# Nanobody mutations at an ammonia monooxygenase interface

The target is ammonia monooxygenase from Pseudomonadota.

Target sequence: MGRLSSILRNGSDGRLTWWCPGCNHSHQILTGDGEGPRWGWNGSVDKPTFTPSVLVTWKEPSDDPALAGDEQHDINRVCHSFVVDGQMQMLGDCTHPLAGQTVPIPDWPYAEGEWRDG

Starting nanobody sequence: QVQLQESGGGLVQPGGSLRLSCAASGYTGGVLEDNWVRQAPGEGREWVSGINNDPYFTYYADSVKGRFTIARDNVKNTLYLLMDSLKSDDTAVYYCARMYLTKSRLVIDLYWGQGTQVTVSS

In silico complex, binder last:
């Protein structure tokens, strides 16, 4: 397990991970055979295609300090993309500024710390 | 069901150190990645550090590399951020966030804590 390319990393059990510039954090899926939900993968490490779409959802505390800590004011976030030939096609329901745009999966933008091979 | 609670923030002088903790509850497995994110007054949210579960690796924003260390205690189900050589522009609310893959759908879930305040001031 490790670096498959400048944009794609793998773990055990068919795990693949890449950086999302819209969310400003990583995304990770399971591919291959195994239990749980699995994405299809074209096998390309430089120009991956995954099927179906990748949907990430979460809630964040409000940006307003007066409302932070009140769950009724939590912000719902969505990142929804098709990953095709190394491009992230951001769907219109994304809550980040790249909604509706297609952007390449970037090289990992951050300094690495510790690695442990599995 | 997953709940995250940060603690360990406070007031510290420049050059000082703090250890933040993020206790997880309701967690039953399937963690993909843990992160620390911060938000300074009047600023957007800035990713600080992450720890990927499999393969294991840690990574850091350039602004904190060499000063901050992310760690996890799997027995206590607790994520840590060890902050050294603190500077005034490290002042922020710090959040932990945990990512996992849902068992029943092709959906990735990300959970945030409520935050802990770190203030670096002379």
């Amino acid at each position: 397990m490790g670096r498959l390319s400048s944009i794609l990393r793998n773990g055990s059990d068919g795990r693949l991970t890449w950086w999302c510039p819209g969310c400003n954090h990583s995304h990770q899926i399971l591919t291959g055979d195994g239990e749980g939900p699995r994405w299809g993968w074209n096998g390309s490490v430089d120009k991956p295609t995954f099927t179906p779409s990748v949907l990430v959802t979460w809630k964040e505390p409000s940006d307003d300090p007066a409302l932070a800590g009140d769950e009724q004011h939590d912000i719902n976030r969505v990142c929804h993309s098709f990953v095709v030939d190394g491009q992230m096609q951001m769907l219109g329901d994304c809550t980040h500024p790249l909604a509706g745009q297609t952007v390449p999966i970037p090289d990992w933008p951050y300094a690495e710390g510790e690695w442990r091979d599995g | 069901q997953v709940q995250l609670q940060e603690s360990g923030g406070g007031l510290v002088q420049p050059g000082g150190s703090l250890r933040l903790s993020c206790a997880a509850s309701g967690y039953t497995g399937g963690v993909l990645e843990d992160n620390w994110v911060r938000q300074a007054p009047g600023e957007g949210r800035e990713w600080v550090s992450g720890i990927n579960n499999d393969p294991y690796f840690t990574y850091y924003a350039d602004s904190v590399k060499g000063r901050f260390t992310i760690a996890r205690d799997n027995v206590k189900n607790t994520l840590y951020l060890l902050m050294d050589s603190l500077k005034s522009d490290d002042t922020a609310v710090y959040y932990c966030a945990r990512m996992y893959l849902t068992k029943s759908r092709l959906v990735i879930d990300l959970y945030w804590g409520q935050g802990t305040q770190v203030t670096v001031s002379s």

All structures and outcomes here come from a structural model, so they are plausible predictions that no measurement has verified.

## The CDR3 and CDR2 contacts

Is p.Arg105Asn/p.Leu106Val better, worse, or the same for binding as the starting nanobody, our first reference? Predicted to be worse. The binder's Leu106 nestles among target Pro37, Arg38, Trp39 and Pro52, while its Arg105 only grazes that Pro37. The variant cannot be placed reliably, but valine may fit this hydrophobic patch less well.

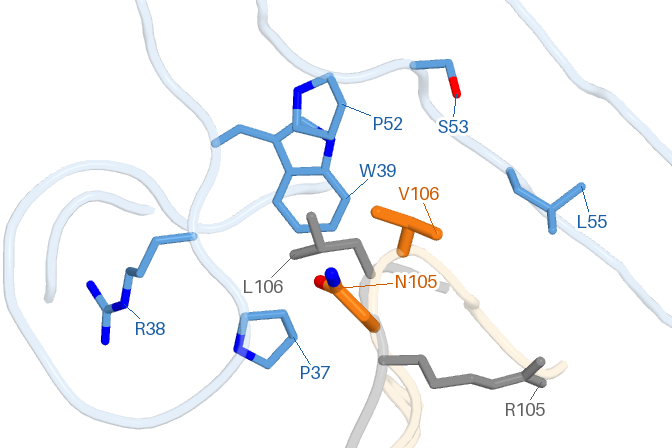
The p.Arg105Asn/p.Leu106Val sites, with old side chains gray, new ones orange, and target residues including Pro37, Trp39 and Pro52 blue. The close-ups each come from a single predicted structure, whose polar contacts are dashed; only those that persist from model to model count as bonds in the text.

Is p.Asp54Gly/p.Phe57Ile predicted to strengthen or weaken binding? To weaken it. In the reference, Asp54 hydrogen-bonds to target Ser12 and forms a salt bridge with target Arg15, while Phe57 lies against target Arg9 and Trp115. Losing the carboxylate or the ring could matter, though no dependable pose confirms either.

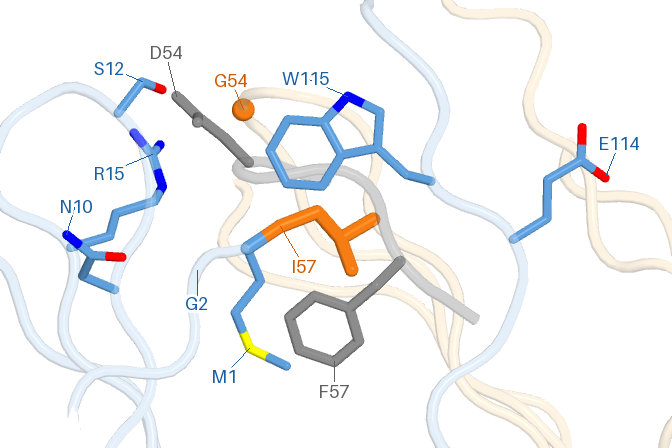
The p.Asp54Gly/p.Phe57Ile sites with target Ser12, Arg15 and Trp115.

Does p.Pro55Thr/p.Leu101Ala/p.Leu106Gly/p.Ile108Gln help or harm binding? It harms predicted binding greatly. The reference's Leu101 and Leu106 both cover target Pro37 and Trp39, its Ile108 meets target Val56, and its Pro55 meets target Asn10 and Gly11. The new pose is uncertain, but stripping so much hydrophobic surface from CDR3 is a likely cost.

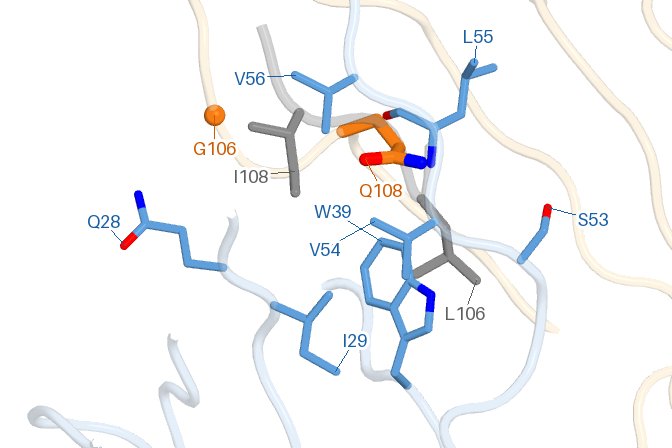
The p.Leu106Gly/p.Ile108Gln sites with target Trp39, Leu55 and Val56.

## CDR1 and the CDR3 strand

What happens to binding with p.Leu32Tyr/p.Glu33Val? It is predicted to get weaker. Binder Leu32 rests on target Gln28, and binder Glu33 hydrogen-bonds to target Ser26. Valine's side chain cannot make that bond and tyrosine needs more room, although the model leaves their placement unresolved.

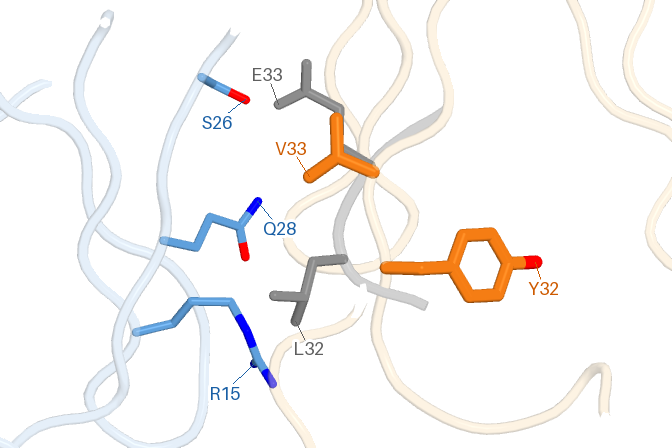
The p.Leu32Tyr/p.Glu33Val sites with target Arg15, Ser26 and Gln28.

Could p.Thr102Gln/p.Arg105Lys/p.Val107Leu/p.Leu110Ile weaken the interaction? Unlikely; it is expected to strengthen it, and this design becomes the reference, carrying all four mutations forward. The binder's longer Leu107 keeps contact with target Leu55 and also reaches target Thr57. Its Ile110 adds target Val56 while retaining contact with target His25 and Trp58 and the backbone bond to target Thr57. Binder positions 102 and 105 remain peripheral. Fuller packing along the target strand probably explains the gain, though no mutation is tested alone.

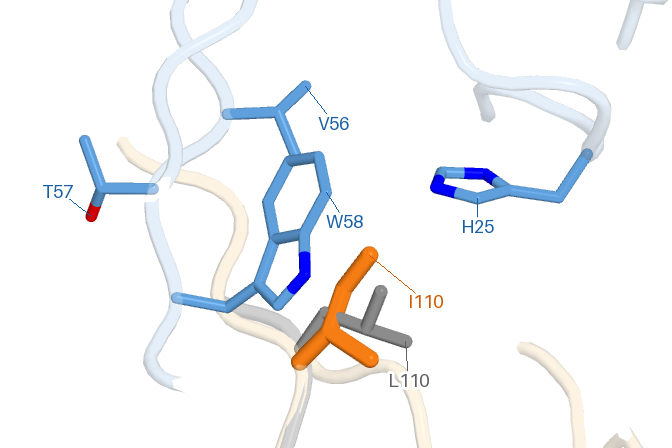
The p.Leu110Ile site with target His25, Val56, Thr57 and Trp58.

## CDR2 and the target's aromatic patch

Is p.Asn52Phe/p.Asp54Ile/p.Tyr59Phe/p.Leu106Ile better, worse, or the same as the reference? Far worse, by prediction. Nonpolar side chains cannot reproduce the hydrogen bonds from binder Asn52 to target Gln28 and binder Asp54 to target Ser12. The binder also loses its Tyr59 hydroxyl and changes shape beside target Trp39. Without a trustworthy pose, each remains only a possible cause.

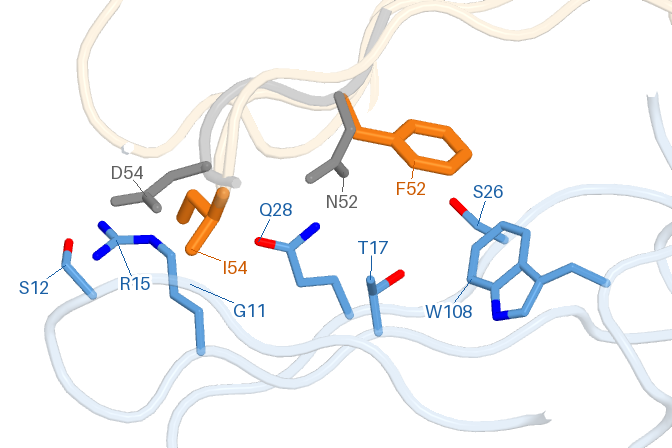
The p.Asn52Phe/p.Asp54Ile sites, laid onto the earlier pose, with target Ser12, Arg15 and Gln28.

Is p.Leu32His/p.Glu33His/p.Phe57Asp/p.Tyr59Trp predicted to strengthen or weaken binding? To weaken it sharply. Binder Phe57 and Tyr59 together cover the target's aromatic Trp19, Trp108, Tyr110 and Trp115. Aspartate would bring charge to this patch, and the histidines may disturb contacts with target Ser26 and Gln28. No reliable pose tests these ideas.

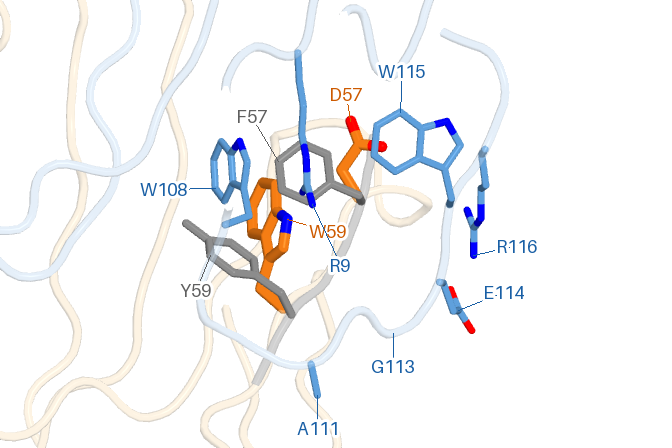
The p.Phe57Asp/p.Tyr59Trp sites, laid onto the earlier pose, with target Arg9, Trp108 and Trp115.

Does p.Tyr59Leu/p.Leu101Phe help or harm binding? It does considerable harm in the model. Binder Leu59 still touches target Trp19 and Trp108 but loses Tyr110, while binder Phe101 keeps target Leu30 and Trp39 but loses Pro37. Binder Pro55 also parts from target Trp115. Both replacements are hydrophobic, which suggests that shape matters too.

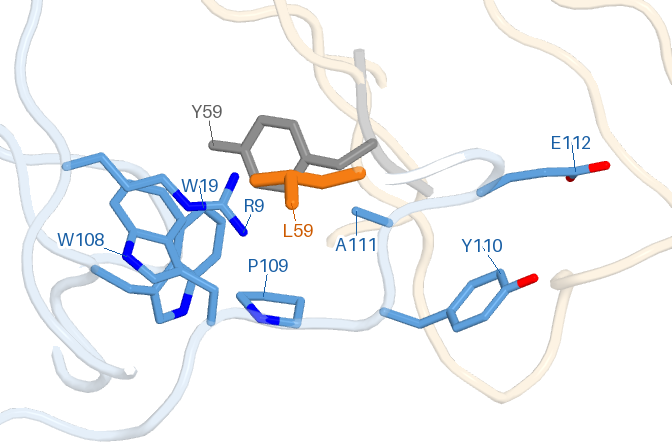
The p.Tyr59Leu site with target Trp19, Trp108 and Tyr110.

## Backbone pairing and loop contacts

What happens to binding with p.Asp54Leu/p.Leu107Ala/p.Ile108Gln/p.Ile110Leu? Predicted binding gets much weaker. The reference's Leu107, Ile108 and Ile110 line the target strand from Leu55 to Trp58, with both isoleucines bonded to it backbone to backbone. The variant's position is unclear, but it plausibly loses packing there, along with the side-chain bonds from binder Asp54 to target Ser12.

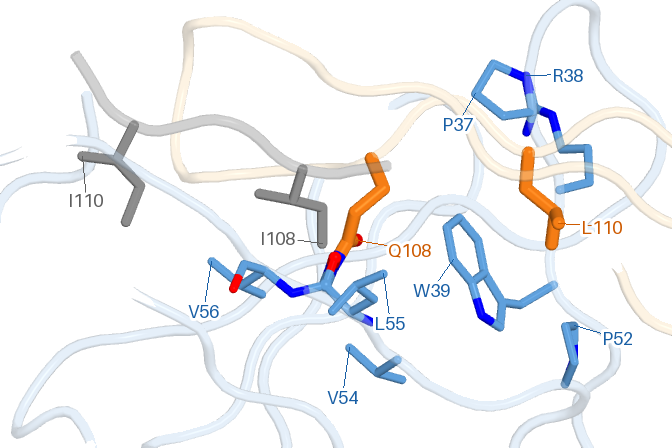
The p.Ile108Gln/p.Ile110Leu sites with target Trp39, Leu55 and Val56.

Could p.Asn52Tyr/p.Thr58Asn weaken the interaction? Yes, a large loss is predicted. Binder Tyr52 trades a hydrogen bond to target Gln28 for packing against target Met1, Thr17 and Gln28. Binder Asn58 loses the backbone pairing with target Glu114, though another hydrogen bond to it survives. The added packing apparently fails to repay the lost polar contacts.

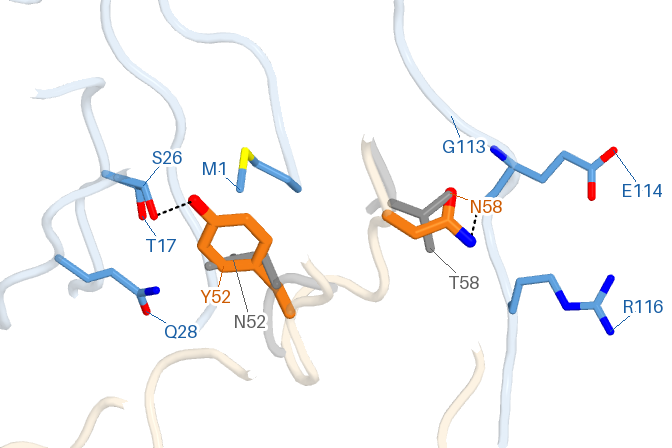
The p.Asn52Tyr/p.Thr58Asn sites with target Thr17, Gln28, Gly113 and Glu114.

Is p.Met99Asn/p.Leu101Ile better, worse, or the same as the reference? Computed to be far worse. Binder position 99 still only brushes target Ser26, and binder Ile101 keeps the contacts with target Leu30, Pro37 and Trp39. Binder Asp54 loosens from target Gly11 and Ser12, but the contacts do not clearly explain so large a drop.

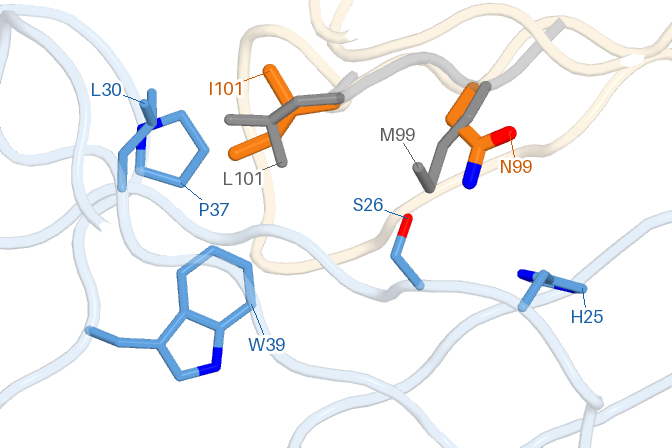
The p.Met99Asn/p.Leu101Ile sites with target Ser26, Leu30, Pro37 and Trp39.

Is p.Asp54Pro/p.Tyr56Phe/p.Tyr59Thr/p.Lys103Arg predicted to strengthen or weaken binding? To weaken it greatly. On the binder, Pro54 loses the hydrogen bonds to target Ser12, Phe56 loses the backbone bond to target Arg116, and Thr59 makes no lasting contact. Its Arg103 stays peripheral, so a broad loosening of CDR2 is the likelier cause.

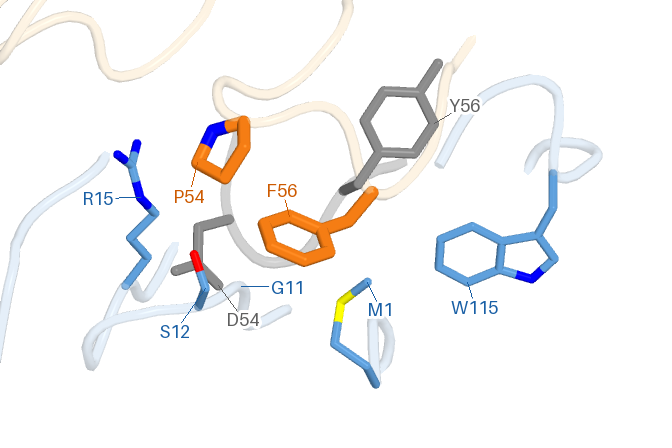
The p.Asp54Pro/p.Tyr56Phe sites, with the old binder laid onto the new pose, beside target Ser12, Arg15 and Trp115.

Does p.Asp54Asn/p.Lys105Glu help or harm binding? It is expected to harm it badly. Asparagine removes the binder's negative charge beside target Ser12 and Arg15, while glutamate reverses a charge that only skims target Pro37. Either charge change could matter, and the model finds no convincing pose to distinguish them.

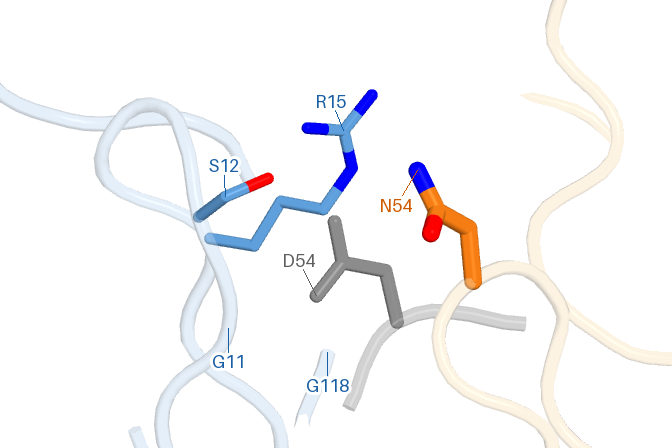
The p.Asp54Asn site, laid onto the earlier pose, with target Gly11, Ser12 and Arg15.

What happens to binding with p.Tyr56Phe/p.Lys103Asn/p.Ile108Tyr/p.Asp109Tyr? It gets far weaker in the model. Binder Phe56 keeps its contacts this time, and Asn103 stays marginal. Binder Tyr108 gains hydrogen bonds to the backbone of target Gln28 and Ile29 but stops pairing with target Leu55, while binder Tyr109 loses aspartate's bond to target Thr57. Binder Leu101 also leaves target Pro37 and Trp39, suggesting that the bulky rings displace CDR3.

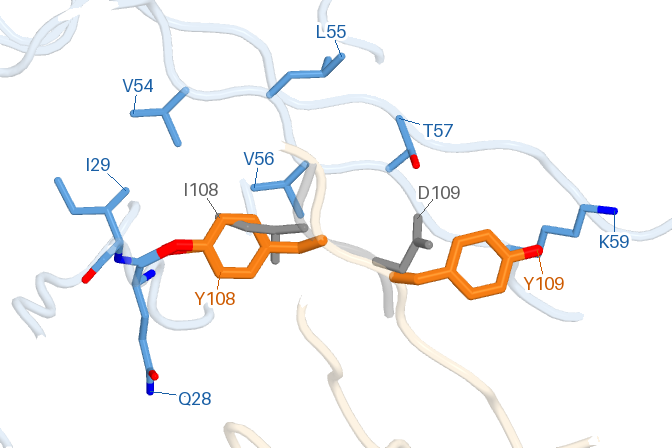
The p.Ile108Tyr/p.Asp109Tyr sites with target Gln28, Ile29, Leu55 and Thr57.

Could p.Leu32Tyr/p.Thr58Lys/p.Leu106Gly/p.Ile108Gln weaken the interaction? Yes, and the predicted loss is large. In the binder, Tyr32 leaves target Gln28, Lys58 stops pairing with target Gly113 and Glu114, and Gly106 scarcely reaches target Trp39. Its Gln108 still meets target Val56 but loses the backbone bonds to that strand. Side-chain changes can thus undo backbone pairing, probably by shifting the loops.

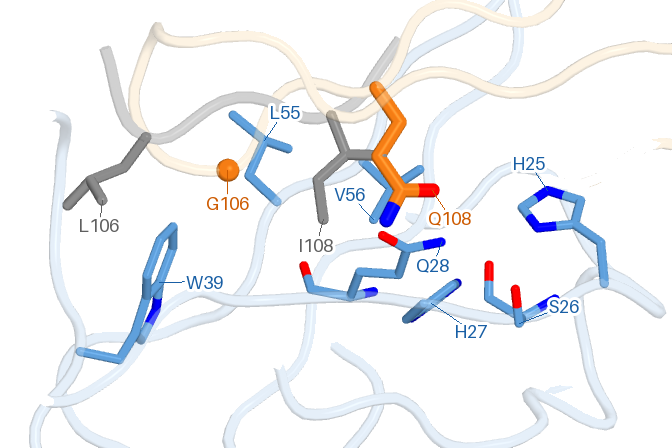
The p.Leu106Gly/p.Ile108Gln sites with target Trp39, Leu55 and Val56.

## Around the CDR2 tip

Is p.Pro55Gln/p.Tyr56Asp/p.Met99Ser/p.Ile110Phe better, worse, or the same as the reference? Predicted to be much worse. Binder Tyr56 lies against target Glu114 and Arg116, where aspartate would offer less surface. Losing binder Pro55 may relax the loop, and phenylalanine may crowd target His25, Val56 and Trp58. These are guesses, since the variant has no settled pose.

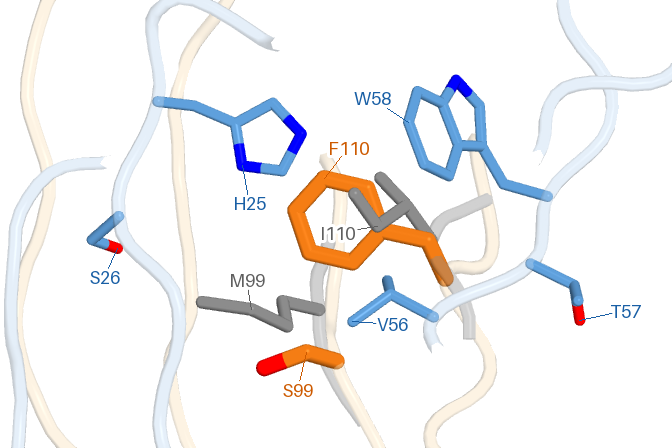
The p.Met99Ser/p.Ile110Phe sites with target His25, Ser26, Val56 and Trp58.

Is p.Tyr56Trp/p.Phe57Trp predicted to strengthen or weaken binding? To strengthen it, so both mutations enter the reference. Binder Trp57 keeps target Arg9, Trp108 and Trp115 and adds Thr17. Binder Trp56 gives up target Glu114 but retains its packing and backbone bond with target Arg116. Elsewhere, binder Tyr59 gains a hydrogen bond to target Ser26, while binder Asp54 loses some contact with target Gly11 and Ser12. Broad indole rings plausibly suit these arginine and aromatic surfaces, though neither mutation can be credited separately.

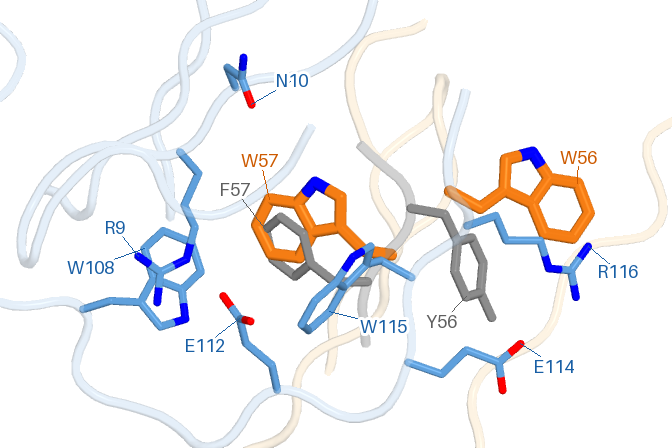
The p.Tyr56Trp/p.Phe57Trp sites with target Arg9, Trp108, Trp115 and Arg116.

## The whole interface

The best design carries p.Tyr56Trp/p.Phe57Trp/p.Thr102Gln/p.Arg105Lys/p.Val107Leu/p.Leu110Ile. It is predicted to bind far better than the start, with moderate confidence in the modelled interface.

Final sequence: QVQLQESGGGLVQPGGSLRLSCAASGYTGGVLEDNWVRQAPGEGREWVSGINNDPWWTYYADSVKGRFTIARDNVKNTLYLLMDSLKSDDTAVYYCARMYLQKSKLLIDIYWGQGTQVTVSS

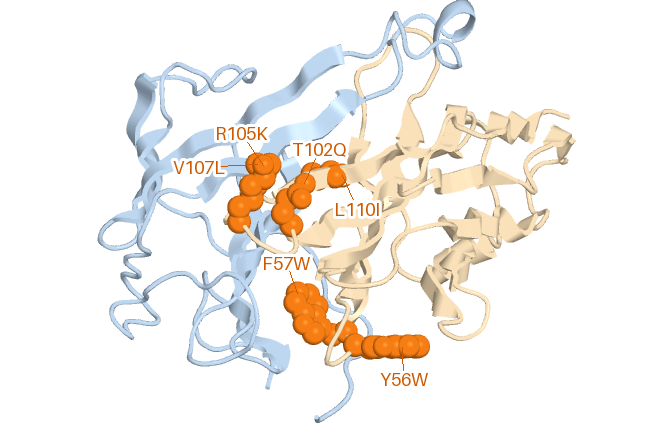
The final complex, with the target pale blue, the binder pale orange, and side chains that differ from the start as orange spheres.

In CDR3, the predictions favor well-fitted aliphatic side chains: binder Leu101 and Leu106 against target Pro37 and Trp39, and binder Leu107, Ile108 and Ile110 along target Leu55 to Trp58, with backbone pairing intact.

In CDR2, they favor tryptophans at binder positions 56 and 57 and tyrosine at 59, facing the target's arginines and aromatic rings. They also favor keeping the binder's small hydrogen-bonding Asn52, Asp54 and Thr58, plus Leu32 and Glu33 in CDR1. The binder's framework, never varied here, adds packing from Trp47 and Trp112 and salt bridges from Arg45 to target Glu60 and Asp63.

Because every design combines mutations, warnings about single binder positions are inferences. The predictions argue against replacing Asp54, removing the rings at 56, 57 or 59, reshaping Leu101 or Leu106, and putting glutamine or bulky aromatics into the CDR3 strand.